Minibinder variants against a gp53-like domain-containing protein

The target is a gp53-like domain-containing protein from Megamonas funiformis.

Target sequence: MCCYRILIISLGSNIGKLESNEYGYYWKLHNGIIMQFITGKSDASGFDKIQKIKYPIPFNNKIIGISISTWANGSRPAVADVIYQEITHTLTDITVLRNQREDIFESVAPRIILIGY

Starting binder sequence: SSRQELAEEFNDAMDELIELLEEEEPDYDEVERAAQKLFNILKEMFGEDNISEAAAAMKMILKMIGEMFDLEIKMRVDEDGDLDVHIRKR

Computed backbone of the complex, before any changes:
């Protein structure tokens, strides 16, 4: 089931420090887990658009969790109608597809949370 | 940069939360307040317009913390965008 409990037992005093660079936030936990928080590029033209998004730092072995949502700066109605979906990922980047029912020309971006090691 | 500053605020809030939990007998009211502070920083990191991402990140963080300290944690985000969290020793 979940291996997380085994990895966490020894972390009680030093969990790690969140850092950032031009690609986003990364958090290297003491147990070797890496969490990363990224906002992809905003794209107003949006129809079936593919983005390849580089992580702030590479993962070393494996990605074990990915969460993707839609974000808009100051615009809200179209966010509900645009979905970003993972096409594929590697240890260094993820490729996402912007999907929507109709021609929506809203400036939105994918927001991505990754967990791995 | 402002990203760098938010990361420093996150680290300070995370340190505070961990230090409270490392007390011999933690004050869980103080732990809950520290968790709320951490969530407010996450909201700023993700932008106030979309609380769902901050909530997703917070849920992951609290799950890790709950396993580290053997805690039972229930959380939700209320109508005002504030973290409603209850923490107790398992």
């Amino acid at each position: 089931m979940c291996c997380y409990r085994i990895l966490i037992i020894s972390l009680g005093s030093n969990i790690g420090k969140l850092e950032s660079n031009e690609y986003g936030y990364y958090w290297k936990l003491h147990n070797g887990i890496i969490m990363q928080f990224i906002t992809g590029k905003s794209d107003a033209s949006g129809f079936d658009k593919i983005q390849k998004i580089k992580y702030p730092i590479p993962f070393n072995n494996k990605i074990i969790g990915i969460s993707i949502s839609t974000w808009a700066n100051g615009s809200r109605p179209a966010v509900a109608d645009v979905i970003y979906q993972e096409i594929t990922h590697t240890l260094t980047d993820i490729t996402v597809l912007r999907n929507q029912r109709e021609d929506i020309f809203e400036s939105v971006a994918p927001r991505i949370i990754l967990i791995g090691y | 940069s402002s990203r760098q500053e938010l990361a420093e605020e996150f680290n300070d809030a995370m340190d505070e939360l961990i230090e409270l939990l490392e007390e011999e007998e933690p004050d869980y009211d103080e732990v809950e307040r520290a968790a709320q502070k951490l969530f407010n920083i996450l909201k700023e990191m993700f932008g106030e317009d979309n609380i769902s991402e901050a909530a997703a990140a917070m849920k992951m963080i609290l799950k890790m913390i709950g396993e580290m300290f053997d805690l039972e944690i229930k959380m939700r985000v209320d109508e005002d965008g504030d973290l409603d969290v209850h923490i107790r020793k398992r």

All structures and outcomes below are computed predictions, and none has been confirmed by experiment.

1. F46A ranks far lower than the template (the best design so far, here the starting binder). On binder helix 2, Phe46 rests against the target's Phe37, Arg111 and Ile113, and its backbone hydrogen-bonds to Arg111. With alanine, the binder cannot be placed reliably. Alanine retains the backbone groups, so the likely cost is the ring that covers this largely hydrophobic patch.

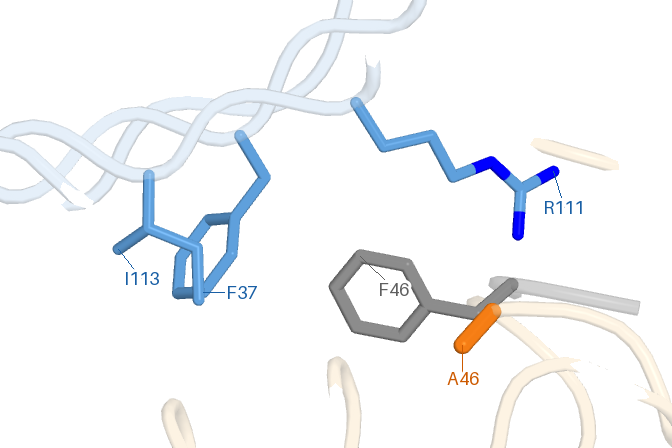
F46A beside target Phe37, Arg111 and Ile113, with the old side chain in gray, the new one in orange and target residues in blue. Here and below, any dashes link polar atoms that lie close in one sampled model; the description keeps to bonds found in a majority of the models.

2. N11F is predicted to weaken binding greatly. Asn11, on binder helix 1, lies against target Lys17 and Leu18 and hydrogen-bonds to the Leu18 backbone. The variant has no dependable docked structure. A phenylalanine side chain cannot make that bond and may also be too large to sit so near the target strand.

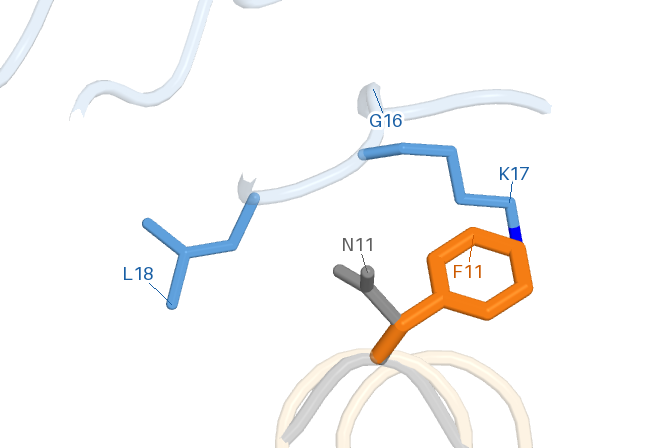
N11F laid onto the template's pose, with target Gly16, Lys17 and Leu18.

3. N11Y+R90E underperforms in silico by a wide margin. The replacements remove binder Asn11, with its bond to target Leu18, and reverse the charge of binder Arg90, a loop residue near target Arg5. Any relief of charge repulsion is not enough to give a well-defined complex. The previous variant makes a ring at position 11 the likelier problem, although neither replacement is tested alone.

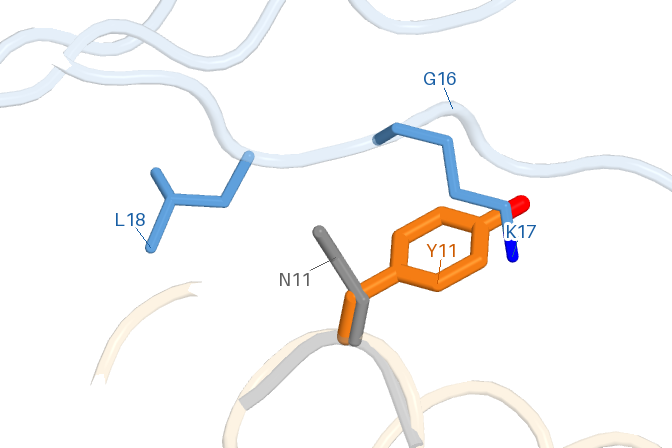
N11Y laid onto the template's pose, with target Gly16, Lys17 and Leu18.

4. R3L is predicted to destabilize the complex severely. Near the start of binder helix 1, Arg3 lies along target Ser20, Gly24 and Tyr25 and hydrogen-bonds to the backbone of Asn21. Leucine is shorter and has no side-chain donor, which may explain why the variant finds no clear position on the target.

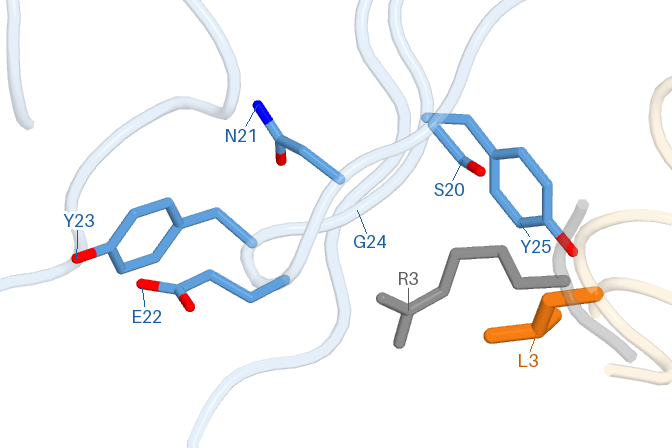
R3L laid onto the template's pose, with target Ser20 through Tyr25.

5. With E22W, the design ranks far lower. Glu22 on binder helix 1 only grazes target Gly12, yet the tryptophan variant cannot be docked with confidence. So faint an original contact does not explain the size of the drop.

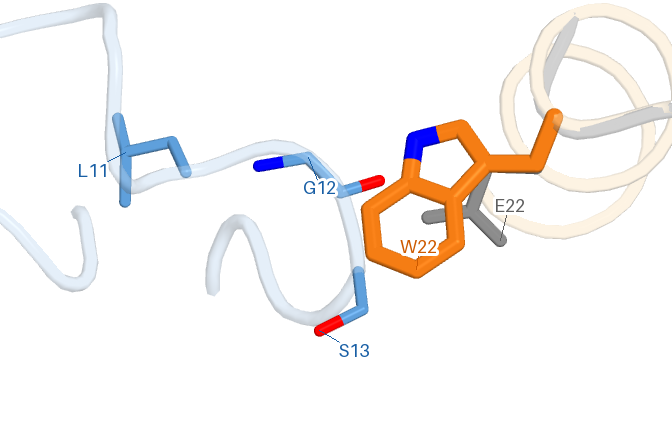
E22W laid onto the template's pose, with target Leu11, Gly12 and Ser13.

6. G47S leaves predicted binding essentially unchanged. Gly47, in a binder loop, brushes target Arg111, and serine adds only a glancing contact with target Trp71. The position appears peripheral, and the template keeps its glycine.

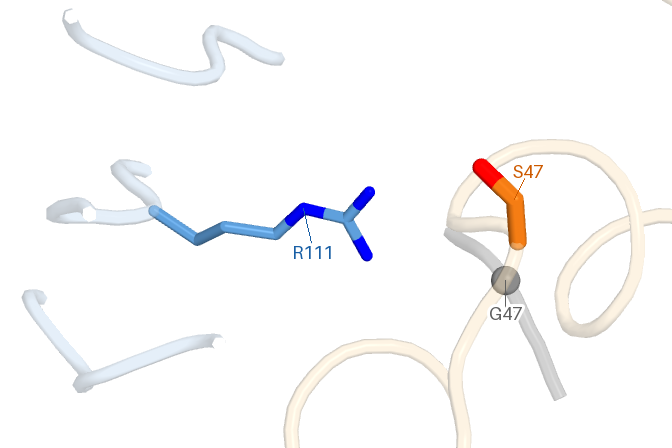
G47S beside target Arg111.

7. M45L+D49L is predicted to diminish binding. Met45 on binder helix 2 touches target Leu18 and Tyr25, whereas Leu45 keeps Tyr25, loses Leu18 and hydrogen-bonds through its backbone to target Arg111. In the binder loop, Leu49 meets target Val79, where Asp49 only skims Ala72 and Gly74. Elsewhere, binder Asn50 gains a hydrogen bond to target Ser69, and binder Met60 loses target Ile113. The lost packing may outweigh the gains, but the two replacements cannot be judged separately.

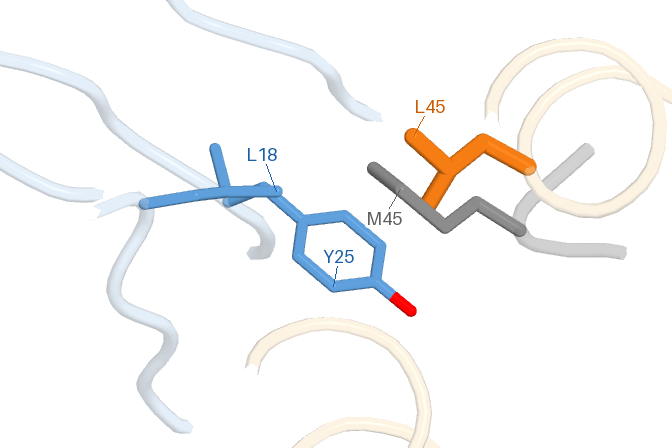
M45L beside target Leu18 and Tyr25.

8. D15Q underperforms heavily in silico. Asp15 on binder helix 1 forms a salt bridge with target Lys17, and with neutral glutamine the binder's placement becomes uncertain. The charge pair may help hold this particular template in position, though that does not make it a general requirement of the target.

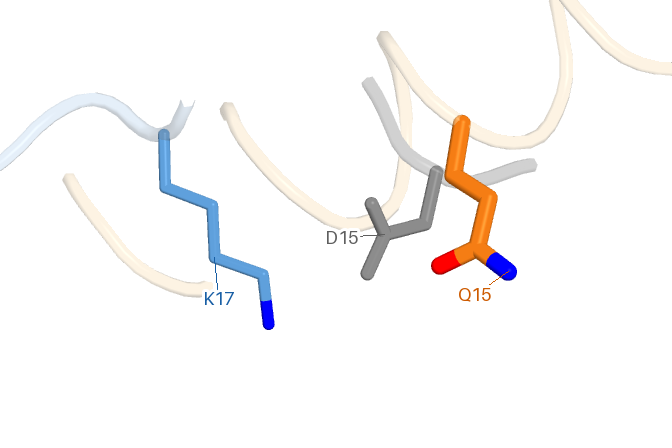
D15Q beside target Lys17.

9. R3M is predicted to weaken binding sharply. No reliable complex emerges to preserve the contacts of binder Arg3 with target Ser20, Asn21, Gly24 and Tyr25. Long, flexible methionine fails as leucine does, suggesting that this template depends on arginine's charged, hydrogen-bonding tip.

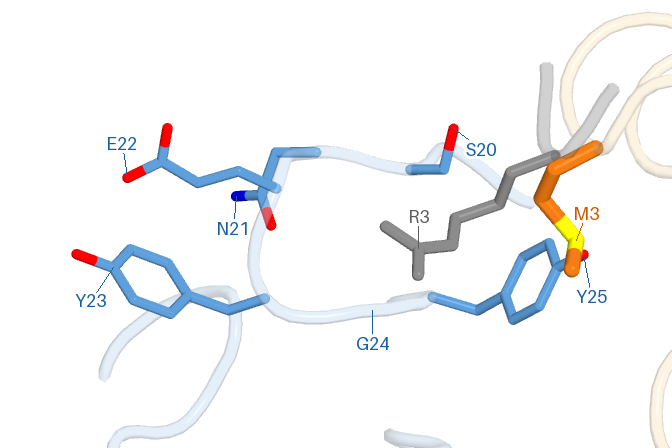
R3M laid onto the template's pose, with target Ser20 through Tyr25.

10. E53Q is predicted to strengthen binding. Glu53 on binder helix 3 hydrogen-bonds to target Ser69 and lies against Ser69 and Arg111. Glutamine keeps that bond, adds another to the Arg111 backbone and touches target Ile113. Its amide can donate a hydrogen bond to a backbone carbonyl, which a carboxylate cannot, and this plausibly accounts for the gain. The variant becomes the template.

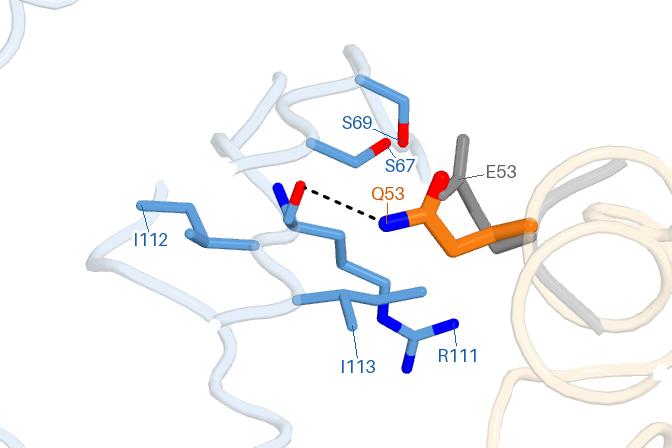
E53Q beside target Ser67, Ser69, Arg111, Ile112 and Ile113.

11. M14A+A57G outperforms the template in silico. On binder helix 1, Met14 presses against target Trp27, which Ala14 only grazes. On helix 3, the faint contacts of position 57 shift from target Phe37 and Ile113 to Met35 and Ile113. Binder Leu42 and Met45 now reach target Phe37, and binder Gln53 reaches target Ser67. Meanwhile, binder Arg3 and Ala7 lose target Ser20 and Tyr25 respectively, and the salt bridge from binder Asp15 to target Lys17 disappears. Smaller residues may let the helices settle differently on the strands, though neither replacement can be credited alone. Both carry forward.

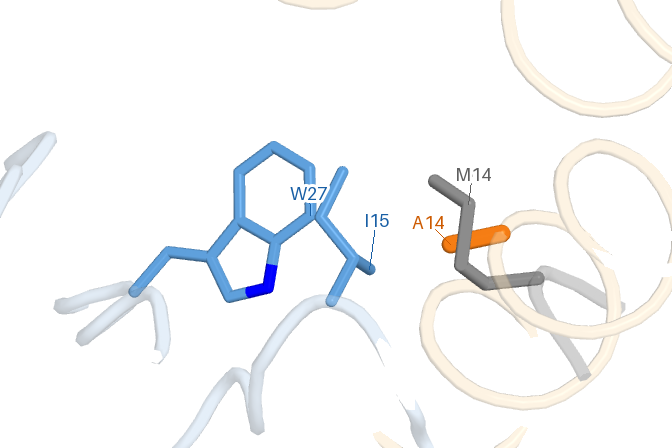
M14A beside target Ile15 and Trp27.

12. E22D ranks about level with the template. Binder Glu22 has no persistent target contact at this stage, while the shorter aspartate touches target Ile9. That contact brings no evident benefit, and Glu22 stays.

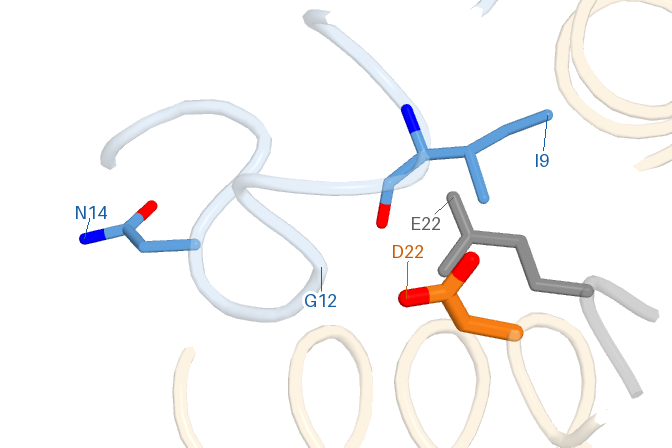
E22D beside target Ile9, Gly12 and Asn14.

13. A7I is predicted to boost binding. Ala7 on binder helix 1 reaches only target Leu18, whereas isoleucine spans Leu18 and Tyr25. The larger, branched side chain probably fills this hydrophobic space better, even though binder Arg3 loses target Gly24 and binder Met45 loses target Leu18. Ile7 joins the template.

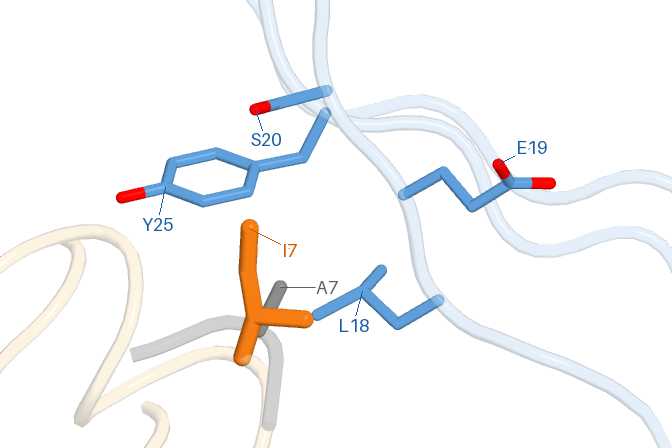
A7I beside target Leu18, Glu19, Ser20 and Tyr25.

14. I18F is predicted to stabilize the complex. The binder's Ile18, on helix 1, contacts target Ile15, and phenylalanine keeps that contact while extending to target Trp27. Binder Met64 and Met68 give up their contacts with Trp27 and Ile15 respectively, so the ring seems to take over this patch, perhaps helped by aromatic packing against the tryptophan. The replacement is kept.

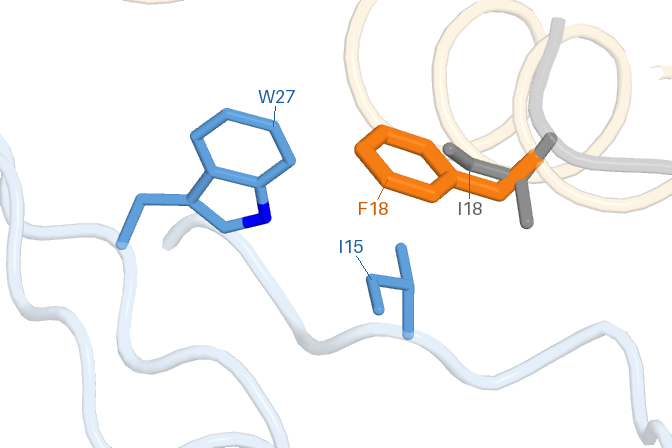
I18F beside target Ile15 and Trp27.

15. F18L ranks lower than the template. Leucine only skims target Ile15 and Trp27, both of which binder Phe18 sits against, and the return of binder Met64 to Trp27 does not compensate. Together with the isoleucine comparison, this suggests that the site rewards the reach and flat face of a ring beyond hydrophobicity alone.

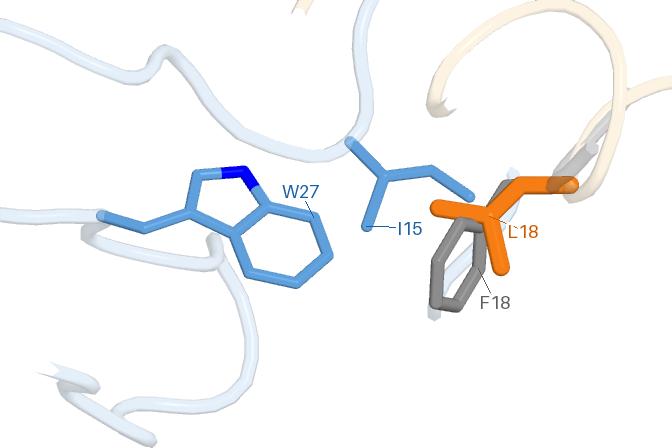
F18L beside target Ile15 and Trp27.

16. D15A+E22F makes little difference to predicted binding. Binder Asp15, by now only brushing target Ser13 through Gly16, gives way to an alanine that rests on Ser13. Binder Phe22 meets target Leu11 and Gly12, where glutamate has no lasting contact, and binder Phe18 and Glu19 also gain Gly12. The added contacts may be worth little, or the replacements may offset each other. Neither is adopted.

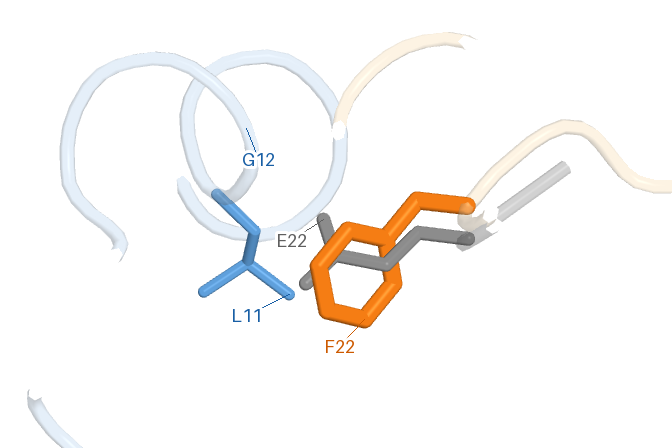
E22F beside target Leu11 and Gly12.

17. M60L underperforms in silico. Met60 on binder helix 3 stretches across target Met35, Gly65, Ile66, Ser67, Ile113 and Ile115, of which leucine retains only Met35 and Ile113. Binder Phe18 also loses target Trp27 and binder Met45 loses target Phe37, while binder Gln53 regains a hydrogen bond to target Ser69. Methionine's longer, unbranched chain probably follows this surface better, and it stays in the template.

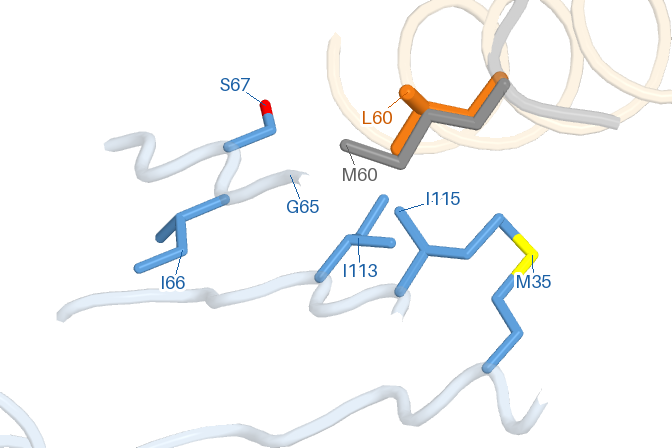
M60L beside target Met35, Gly65, Ile66, Ser67, Ile113 and Ile115.

18. F46Y performs much like the template in silico. Binder Tyr46 covers target Phe37, Arg111 and Ile113 as phenylalanine does, although the backbone hydrogen bond to Arg111 is absent. Set beside the alanine variant, this points to the aromatic ring as the important feature. Phe46 is retained.

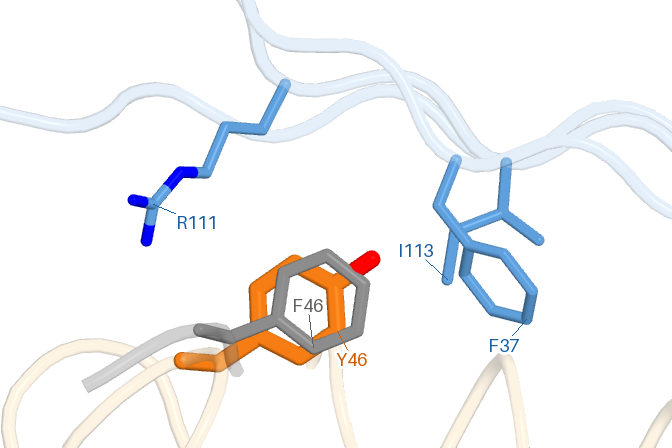
F46Y beside target Phe37, Arg111 and Ile113.

19. With E19S, the ranking is about the same. Glu19 on binder helix 1 touches and hydrogen-bonds to target Ser13, while serine makes no consistent target contact. The bond appears to contribute little, perhaps because water can satisfy both partners. The template is unchanged.

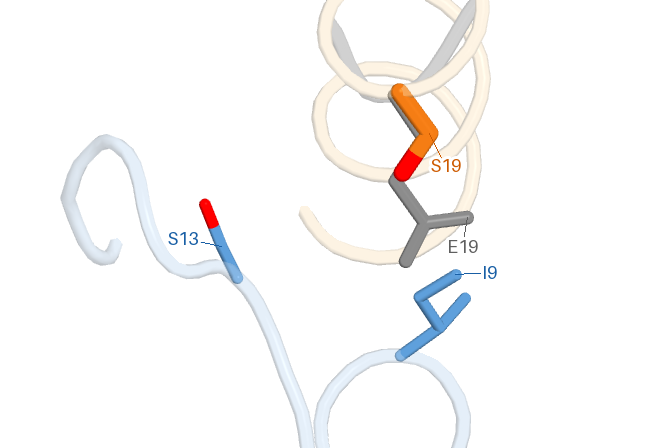
E19S beside target Ile9 and Ser13.

The best design overall is variant 14, which carries A7I+M14A+I18F+E53Q+A57G. It ranks far higher than the starting binder, and its interface is predicted with confidence.

Final binder sequence: SSRQELIEEFNDAADELFELLEEEEPDYDEVERAAQKLFNILKEMFGEDNISQAAAGMKMILKMIGEMFDLEIKMRVDEDGDLDVHIRKR

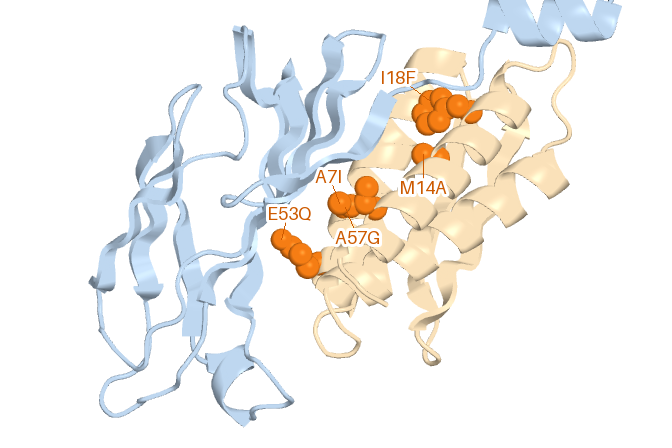
The whole final complex, with the target in pale blue, the binder in pale orange and side chains that differ from the start as orange spheres.

The predictions favor a binder that covers the hydrophobic face of the target's strands with closely fitted side chains. On binder helix 1, that means isoleucine at position 7 against target Leu18 and Tyr25, and phenylalanine at position 18 against target Ile15 and Trp27. Helix 2 needs an aromatic ring at position 46, either phenylalanine or tyrosine, over target Phe37, Arg111 and Ile113. On helix 3, flexible methionine is preferred at position 60. Small residues at binder positions 14 and 57 are favored as a pair. Binder Phe10, Leu42, Met45, Ile61 and Met64 complete the modelled packing, though none is varied alone.

The favored polar residues reach the target's backbone: binder Asn11 bonds to target Leu18, and binder Gln53 to target Ser67 and Arg111 in the final complex. Binder Arg3 is also worth keeping, although it is tested only in the starting design and ends up touching just target Tyr25.

The predictions argue against alanine at binder position 46, leucine at 18 or 60, aromatic rings at 11, leucine or methionine at 3, and M45L+D49L. D15Q and E22W rank far lower in the starting design, yet D15A+E22F is tolerated in a later template, so those positions appear to depend on the residue or its context. Extra contacts around target Ile9 through Ser13 bring no predicted gain, and the predictions instead favor close packing and backbone hydrogen bonds along the strands.